# A nanobody against Sarcina xanthine phosphoribosyltransferase

The target is xanthine phosphoribosyltransferase from Sarcina: MEKLKETIRNKGTITEDNILHVDSFINYQMDVKLFNEIGKEFKERFKNEKIDKILTVESAGIGISAITSQYFDCVPVVFGKKMDRVSRDALGIYKSEVYSFTKNTLYNVVVKDNLIKKGEKILIIDDFLANASGAFALMDIVKQAGAEVVGVGIVIEKAFQKGRENLENKGIRVESLVSIEKIENGKVYFAK

The starting nanobody, numbered sequentially along its chain: QVQLVESGGGLVQAGGSLRLSCAASGYTEDIKLSGWFRQAPGKEREGVAAMLIRYGLILYADSVKGRFTISRDKGKNTVYLQMDSLKPEDTATYYCAAIESRQSFEFLIHWGQGTQVTVSS

In silico complex, binder last:
């Protein structure tokens, strides 16, 4: 997706540790015009698939998914909440675990169990793909519900990490709108 | 009761290899992660490699990716860390860890006693 590559070059910031920040158009500020182009691109990629629902995780995934849903007949969007702790007495939830290298531990992703129905065809959408731990948590929630993952749509893939390989080894279709081969000397290099 | 016993640490020259072993017992369905962490003197403990048990998803810290491999022998209930192309920066105490989901879905980390890895220049 060339428009997204151009936006990353012009508005993306690179830390001294070679980490890409997209604060001004995806994470903290949402460029709604860009999100419409993202949604159209995801529709084109998944046009031959029946999608009953979009599943994402807070925070940036929510806005992307809500706009993307308009191109999939306005199907409902469900999002997982990130929680450090959930009461064992909590009824009516699906949960899964995500590992955080920053926190050096697990955190929970939680979805209410009445929001995903058995047999539904689910498109998972997220802003970044690194190692896929978040996507695996959402896939596990879909499995707990007896629903089906149609695929995983990613706005920005870090191709220098193992996320795609991890998902494809499970037979999961992955569609990334932009793929980054490397980040060096404050500059982003896109993969083909 | 979760018990973790590390072995296989030692002194090795830069570019060398070591294989760490963790004999694990007392795993329940509530154990969600097996992994290796390390702590160098004066530094915070950091995750090196993690295996999310239910999914079989394997994750590595960026500093060790491509050089270290985590694996599990289910028959022996043992978790391994194969460390190749070792660097002086890999010098640390290495801990086997298991992460348990507790009653409130909070997480408790069980630690082994640690095994020293020293990489000389």
């Amino acid at each position: 997706m060339e428009k997204l590559k151009e936006t990353i070059r012009n508005k993306g910031t690179i830390t001294e540790d070679n980490i890409l920040h997209v604060d001004s158009f995806i994470n903290y500020q949402m460029d709604v015009k860009l999100f419409n182009e993202i949604g159209k691109e995801f529709k084109e990629r998944f046009k031959n698939e029946k999608i009953d629902k979009i599943l994402t995780v807070e925070s940036a995934g929510i806005g992307i998914s809500a706009i993307t849903s308009q191109y999939f007949d306005c199907v409902p969007v469900v999002f997982g909440k990130k929680m450090d702790r959930v009461s064992r007495d909590a009824l009516g939830i699906y949960k899964s675990e995500v590992y955080s290298f920053t926190k050096n531990t697990l955190y929970n992703v939680v979805v209410k169990d009445n929001l995903i129905k058995k047999g539904e065809k689910i498109l998972i959408i997220d802003d970044f793909l690194a190692n896929a731990s978040g996507a695996f948590a959402l896939m596990d929630i879909v499995k707990q519900a007896g629903a089906e993952v149609v695929g995983v749509g990613i706005v920005i893939e870090k191709a220098f990490q193992k996320g795609r390989e991890n998902l494809e080894n499970k037979g999961i279709r992955v569609e990334s709108l932009v793929s980054i081969e490397k980040i060096e000397n404050g500059k982003v290099y896109f993969a083909k | 009761q979760v018990q973790l016993v590390e072995s296989g640490g030692g002194l090795v020259q830069a570019g060398g290899s070591l294989r760490l072993s963790c004999a694990a017992s007392g795993y329940t369905e509530d154990i969600k992660l097996s992994g290796w962490f390390r702590q160098a003197p004066g530094k915070e403990r950091e995750g090196v490699a993690a295996m999310l048990i239910r999914y079989g998803l394997i994750l590595y810290a960026d500093s060790v990716k491509g050089r270290f491999t985590i694996s599990r022998d289910k028959g022996k209930n043992t978790v391994y860390l194969q460390m190749d192309s070792l660097k002086p920066e890999d010098t640390a105490t290495y801990y086997c860890a298991a992460i348990e989901s507790r009653q409130s879905f909070e997480f408790l980390i069980h630690w082994g006693q640690g095994t020293q890895v020293t990489v000389s220049s």

All structures and changes in binding here are a computational model's predictions, not measurements.

## CDR1 and the hydrophobic contacts

Q: Trial 1 makes the CDR1 replacement Lys32→Arg. How does it compare with the starting design, our incumbent?

A: It ranks lower. Lysine rests against the target's Glu97. Arginine keeps that contact and adds a salt bridge, but also brings its positive charge near the target's Lys95. Repulsion may outweigh the new pairing, and the binder's Phe105 also loses its backbone hydrogen bond to target Asn108.

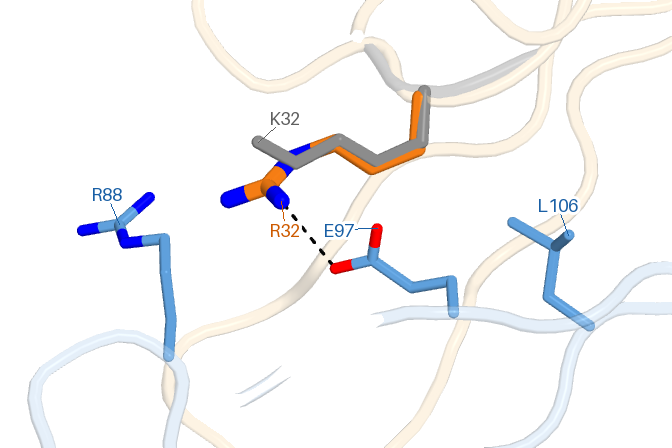
Lys32→Arg near target Arg88, Glu97 and Leu106, with the old side chain gray, the new one orange and target residues blue. Dashes in these pictures mark polar contacts in a single prediction; the text counts only contacts that most of the models share.

Q: What comes of Leu57→Glu/Gln103→Asn, in CDR2 and CDR3, in trial 2?

A: The pair ranks below the incumbent. Leu57 lies against the target's helical residues Ser133, Phe136 and Asn166, whereas glutamate retains only Phe136. Binder position 103 goes from no lasting contact to grazing target Arg88. A charge in place of a greasy contact is the likelier cost, though the replacements are not separated.

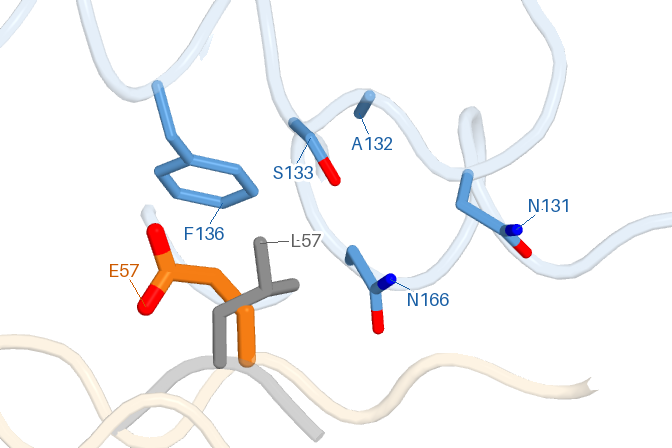
Leu57→Glu beside target Ser133, Phe136 and Asn166.

Q: Trial 3 exchanges one isomer for another in CDR3, Ile99→Leu. What happens?

A: The design ranks far lower. Isoleucine sits against the target's Leu106, but with leucine the model cannot place the nanobody reliably, leaving no new contacts to interpret. Isoleucine branches closer to the backbone, and that shape may matter here.

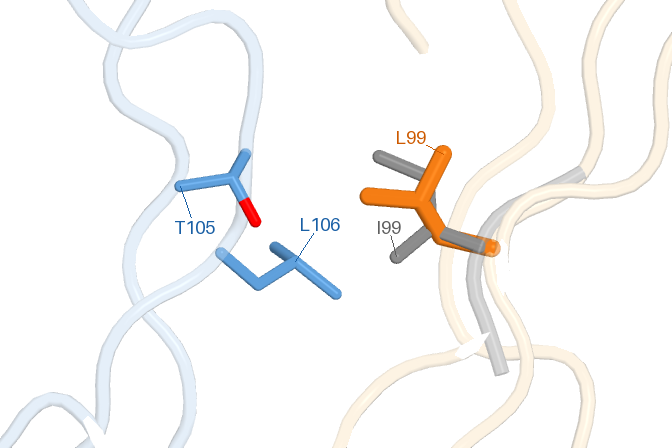
Ile99→Leu next to target Thr105 and Leu106.

Q: How does Leu59→Trp, in CDR2, fare in trial 4?

A: It ranks far below the incumbent. Leucine nestles among the target's Tyr99, Phe101 and Asn131, while the tryptophan variant yields no trustworthy complex. Aromatic neighbours can suit an indole ring, but this space is probably too tight for one.

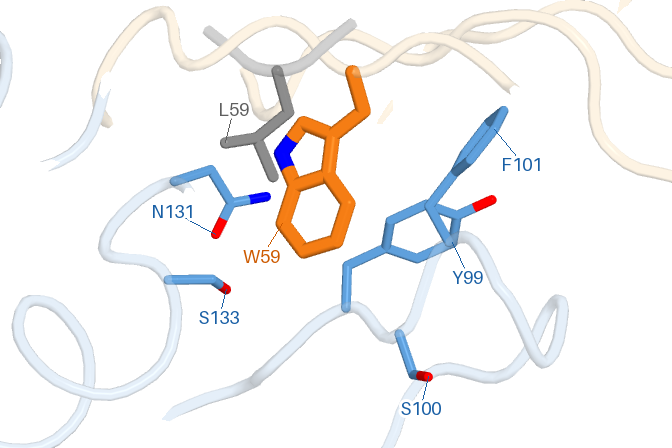
Leu59→Trp among target Tyr99, Phe101 and Asn131.

## CDR2 position 55 and the CDR3 loop

Q: Trial 5 combines Tyr55→Phe/Ile99→Leu. Where does it land?

A: Far lower than the incumbent. Phenylalanine preserves tyrosine's contacts with target Phe136 and Asp140 and its backbone hydrogen bond to Lys170, but gives up the hydrogen bond to the Glu97 backbone. Leu99 touches target Thr105 and Leu106, while the binder's Phe105 loses its hold on Lys95 and Asn108. Since Ile99→Leu alone causes a large drop, it is the stronger suspect.

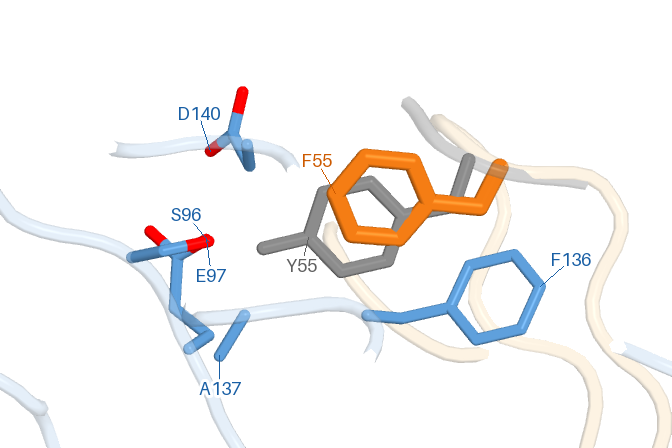
Tyr55→Phe near target Glu97, Phe136 and Asp140.

Q: What about Tyr55→Glu/Glu106→Trp in trial 6?

A: This design ranks lower. Glu55 loses the contacts tyrosine made and sits near the target's Glu97 and Asp140, which share its negative charge. In CDR3, Trp106 still leans on target Arg85 but cannot form glutamate's salt bridge. Both replacements plausibly worsen the charge match.

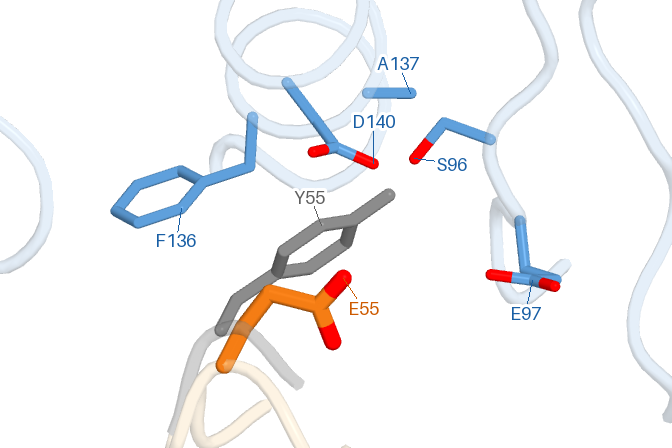
Tyr55→Glu facing target Glu97, Phe136 and Asp140.

Q: Trial 7 changes neighbours in CDR3, Ser104→Val/Phe105→Ile. What is the result?

A: A lower rank than the incumbent's. Valine, like serine, only skims the target loop around Val86. Phe105 lies against target Val86, Arg88 and Lys95 and hydrogen-bonds through its backbone to Asn108, whereas isoleucine merely brushes Arg85 and Val86. Hydrophobicity alone seems a poor substitute for the ring's reach and flat face.

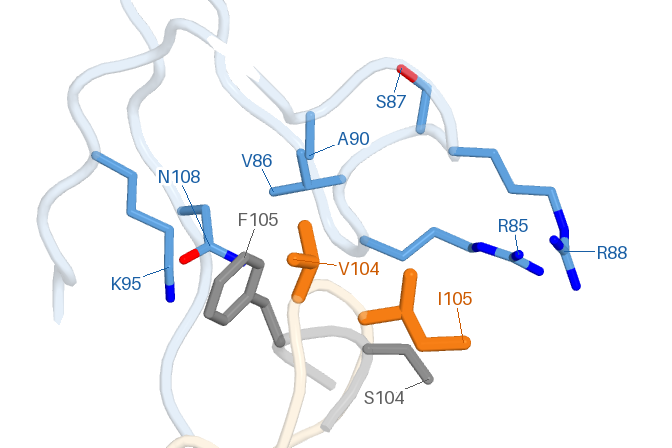
Ser104→Val/Phe105→Ile beside target Arg85, Val86, Arg88, Lys95 and Asn108.

Q: Where do the CDR2 replacements Ala50→Trp/Tyr55→Gly leave the design in trial 8?

A: It ranks far lower, and no dependable binding arrangement emerges. Ala50 fits against the target's Tyr99, where tryptophan may be too bulky. Glycine removes the ring that covers target Phe136 and Asp140. Either change could be responsible.

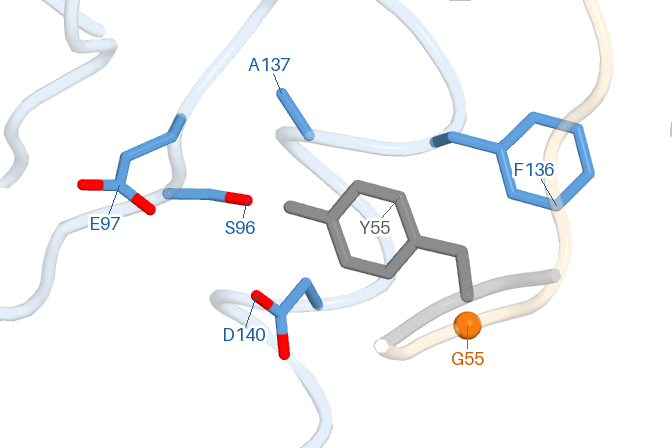
Tyr55→Gly near target Glu97, Phe136 and Asp140.

Q: Trial 9 pairs Tyr55→Phe/Ser104→Asp. How does it rank?

A: Higher, and it becomes the incumbent. Phe55 again keeps the contacts with target Phe136, Asp140 and Lys170 while losing the hydrogen bond to Glu97. Where serine only skimmed the target loop, Asp104 makes a salt bridge with Arg85 and a hydrogen bond between its backbone and that of Val86. Firmer engagement of this loop may explain the gain, but neither replacement is tested alone.

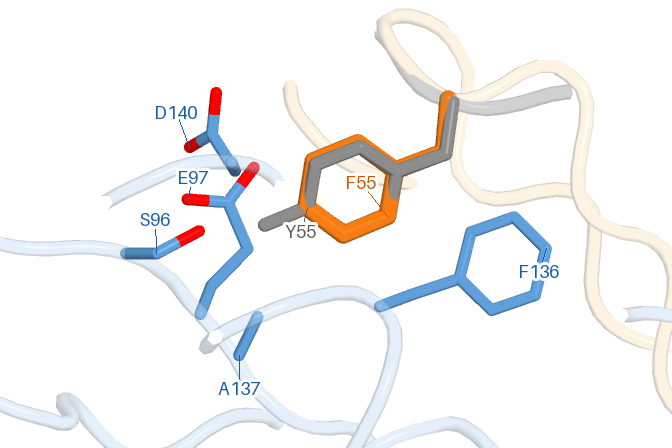
Tyr55→Phe against target Phe136 and Asp140, with Glu97 nearby.

## Polar contacts and their surroundings

Q: With Phe55 and Asp104 carried forward, what does Arg54→Lys do in trial 10?

A: It ranks higher and takes over as the incumbent. This CDR2 arginine forms salt bridges with the target's Glu97 and Asp140, and lysine keeps only the one to Asp140. The binder's framework Asp62 gains a hydrogen bond to target Gln161, though contacts with Asn104 and Tyr99 are lost elsewhere. The contacts do not clearly explain the gain, but the bridge to Glu97 appears dispensable.

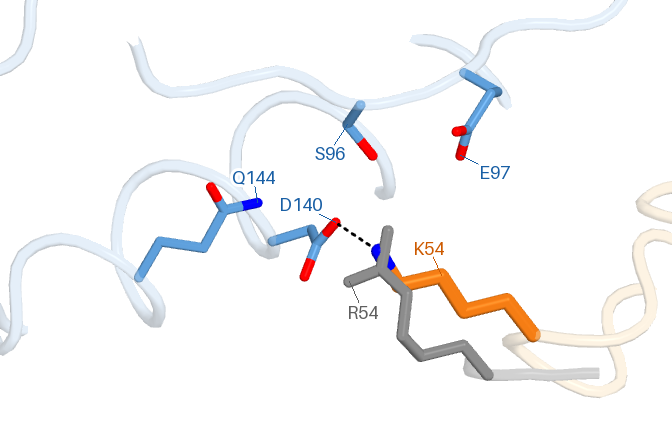
Arg54→Lys near target Glu97, Asp140 and Gln144.

Q: Trial 11 removes a charge with Asp104→Asn. Does the rank move?

A: It stays about level, so the incumbent keeps aspartate. Asparagine loses the salt bridge to target Arg85, the contact with Ser87 and the hydrogen bond to the Arg88 backbone, yet retains the backbone pairing with Val86. That pairing may matter more than the charge, although a new hydrogen bond from binder Lys65 to the target's Phe160 backbone could compensate.

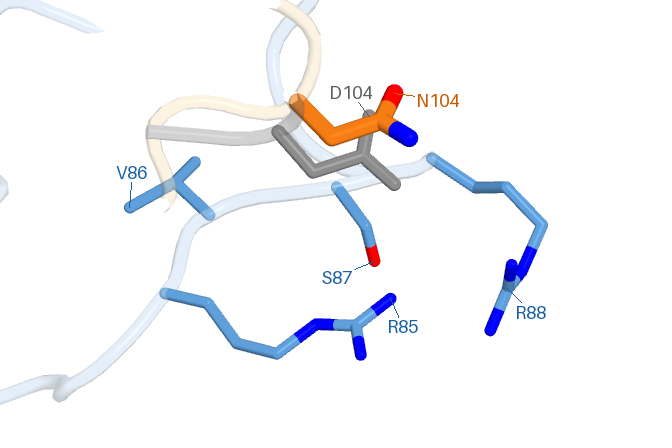
Asp104→Asn along target Arg85, Val86, Ser87 and Arg88.

Q: How does trial 12 turn out, with Leu59→Glu/Phe107→Tyr?

A: The variant ranks lower. Glu59 hydrogen-bonds to target Ser133 and still touches Phe101, but loses leucine's contacts with Tyr99 and Asn131. In CDR3, the new tyrosine stays against target Glu97 and Leu106, trading close contact with Tyr107 and Asn108 for a hydrogen bond to Asn108. The added polar bonds apparently do not repay the lost packing.

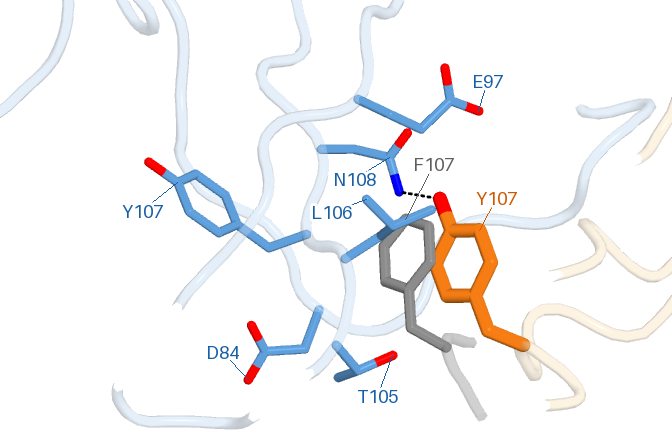
Phe107→Tyr beside target Glu97, Leu106, Tyr107 and Asn108.

Q: Trial 13 introduces Gly56→Glu/Ile58→Thr in CDR2. What follows?

A: The design ranks higher, and both replacements join the incumbent. Binder position 56 makes no lasting target contact before or after, and position 58 only grazes target Asn131 and Asn166 either way. Binder Leu57 even loses its contact with target Ser133. The contacts do not explain this result; a more polar surface or altered loop flexibility is only a possibility.

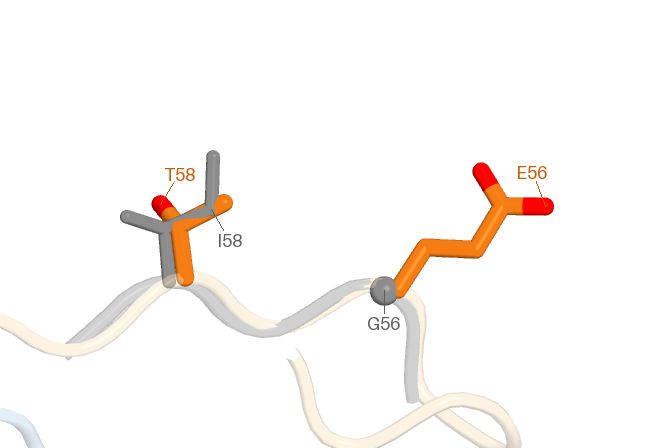
Gly56→Glu/Ile58→Thr, with no target residue close enough to be drawn.

## CDR3 with CDR1 and CDR2

Q: What is the effect of Lys32→Asn/Phe107→Met in trial 14?

A: The rank falls far lower. Asn32 scarcely reaches the target's Glu97, which lysine lay against. Methionine keeps phenylalanine's contacts with target Glu97, Leu106, Tyr107 and Asn108. Meanwhile, binder Leu33 loses target Tyr99 and Leu106, and binder Phe37 loses target Asn104. This suggests disturbed seating on the target's strands, though either replacement could cause it.

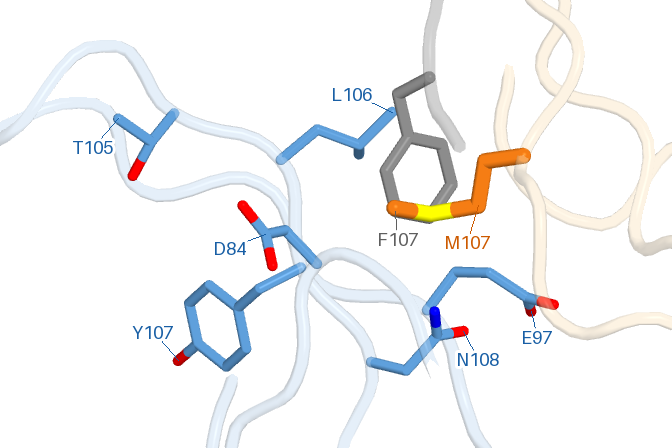
Phe107→Met near target Glu97, Leu106, Tyr107 and Asn108.

Q: Trial 15 brings Thr58→Pro/Ile109→Thr. How does it compare?

A: It ranks about the same, and the incumbent stays. Proline, like threonine, just brushes target Asn131 and Asn166. In CDR3, Ile109 grazes target Asn104 and Thr105, and its replacement grazes only Thr105. Such peripheral positions seem to allow some latitude.

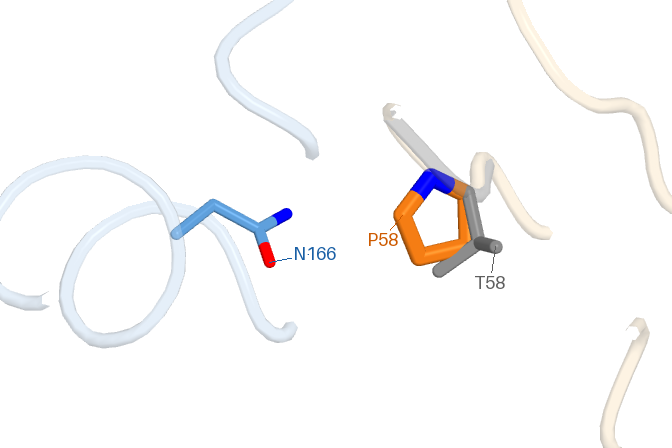
Thr58→Pro near target Asn166.

Q: And Leu52→Pro/Asp104→Gly in trial 16?

A: These replacements rank far lower. In CDR2, Leu52 lightly touches target Glu97, Leu106 and Ser133, while proline makes no lasting contact. Gly104 loses aspartate's contact with target Ser87 and its hydrogen bonds to Val86 and Arg88. Binder Tyr60 also loses its backbone hydrogen bond to target Asn131. Proline may distort CDR2 and glycine may loosen CDR3, but their shares are unknown.

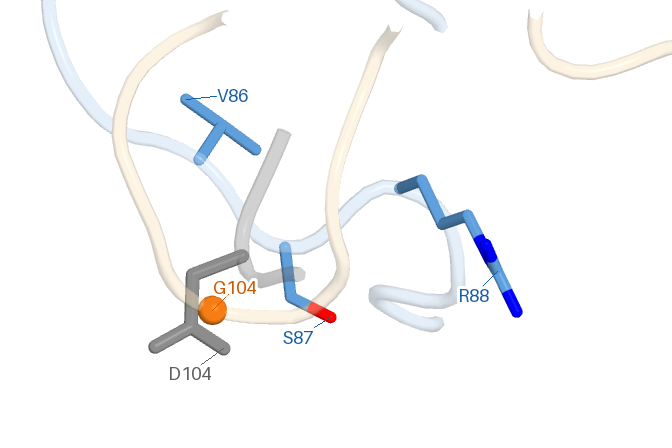
Asp104→Gly beside target Val86, Ser87 and Arg88.

Q: Where does Lys32→Asn/Phe105→Arg stand in trial 17?

A: It ranks far below the incumbent. Asn32 again weakens the contact with target Glu97, and binder Leu33 again loses target Leu106. Arg105 only brushes target Val86 and Arg88, giving up phenylalanine's contacts with Lys95 and Asn108. A positive side chain seems ill suited to this basic patch, but Asn32, shared with trial 14, may account for much of the drop.

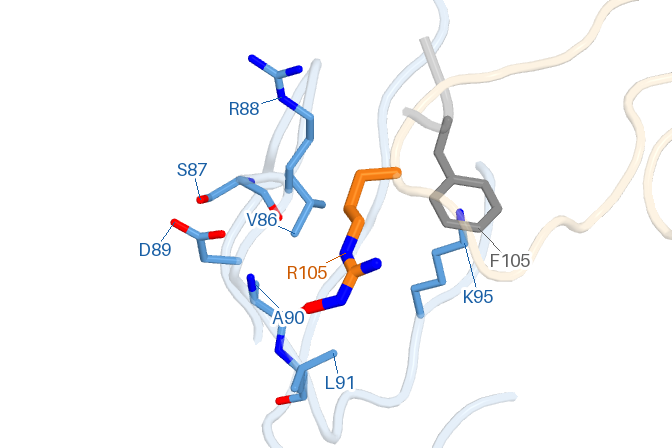
Phe105→Arg near target Val86, Arg88 and Lys95.

## The whole interface

The best design is the incumbent from trial 13, carrying Arg54→Lys/Tyr55→Phe/Gly56→Glu/Ile58→Thr/Ser104→Asp. It ranks far higher than the start, and its interface is predicted with confidence.

Its sequence: QVQLVESGGGLVQAGGSLRLSCAASGYTEDIKLSGWFRQAPGKEREGVAAMLIKFELTLYADSVKGRFTISRDKGKNTVYLQMDSLKPEDTATYYCAAIESRQDFEFLIHWGQGTQVTVSS

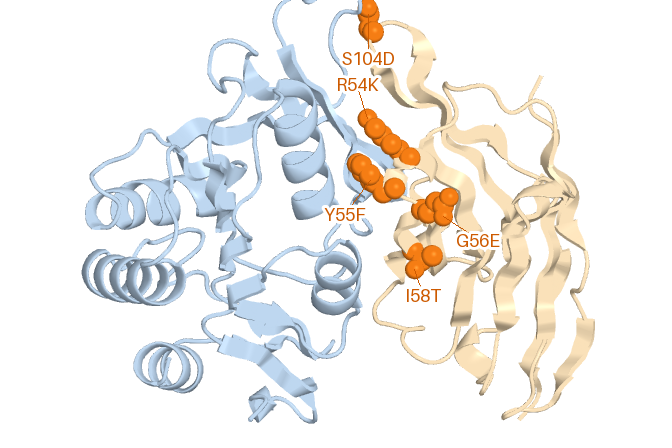
The final complex, with the target pale blue, the binder pale orange and side chains that differ from the start shown as orange spheres.

The predictions favor closely fitted hydrophobic side chains across the target's strands. Binder Leu33, Phe37 and Leu59 meet target Tyr99, while binder Leu33, Ile99 and Phe107 meet target Leu106. Shape appears to count as much as greasiness, since leucine at binder position 99 and tryptophan at 59 each rank far lower on their own.

On the target's helices, they favor binder Phe55 and Leu57 against Phe136, with Lys54 pairing with Asp140. Along the target loop from Arg85 to Arg88, they favor aspartate or asparagine at binder position 104, bonded backbone to backbone with Val86, and phenylalanine at 105. The final model shows no salt bridge from binder Asp104 or Glu106 to target Arg85, so those pairings look less persistent. Lysine is preferred to arginine at binder position 32, and Glu56 with Thr58 is favored for reasons the contacts do not reveal.

The predictions also suggest what to avoid in the binder, though mostly from paired replacements: acidic residues at 55, 57 or 59, bulk at 50, proline at 52, glycine at 55 or 104, asparagine at 32, and loss of the ring at 105. An added salt bridge or hydrogen bond does not by itself raise predicted affinity; the favored designs keep the hydrophobic fit largely intact and place polar groups around it.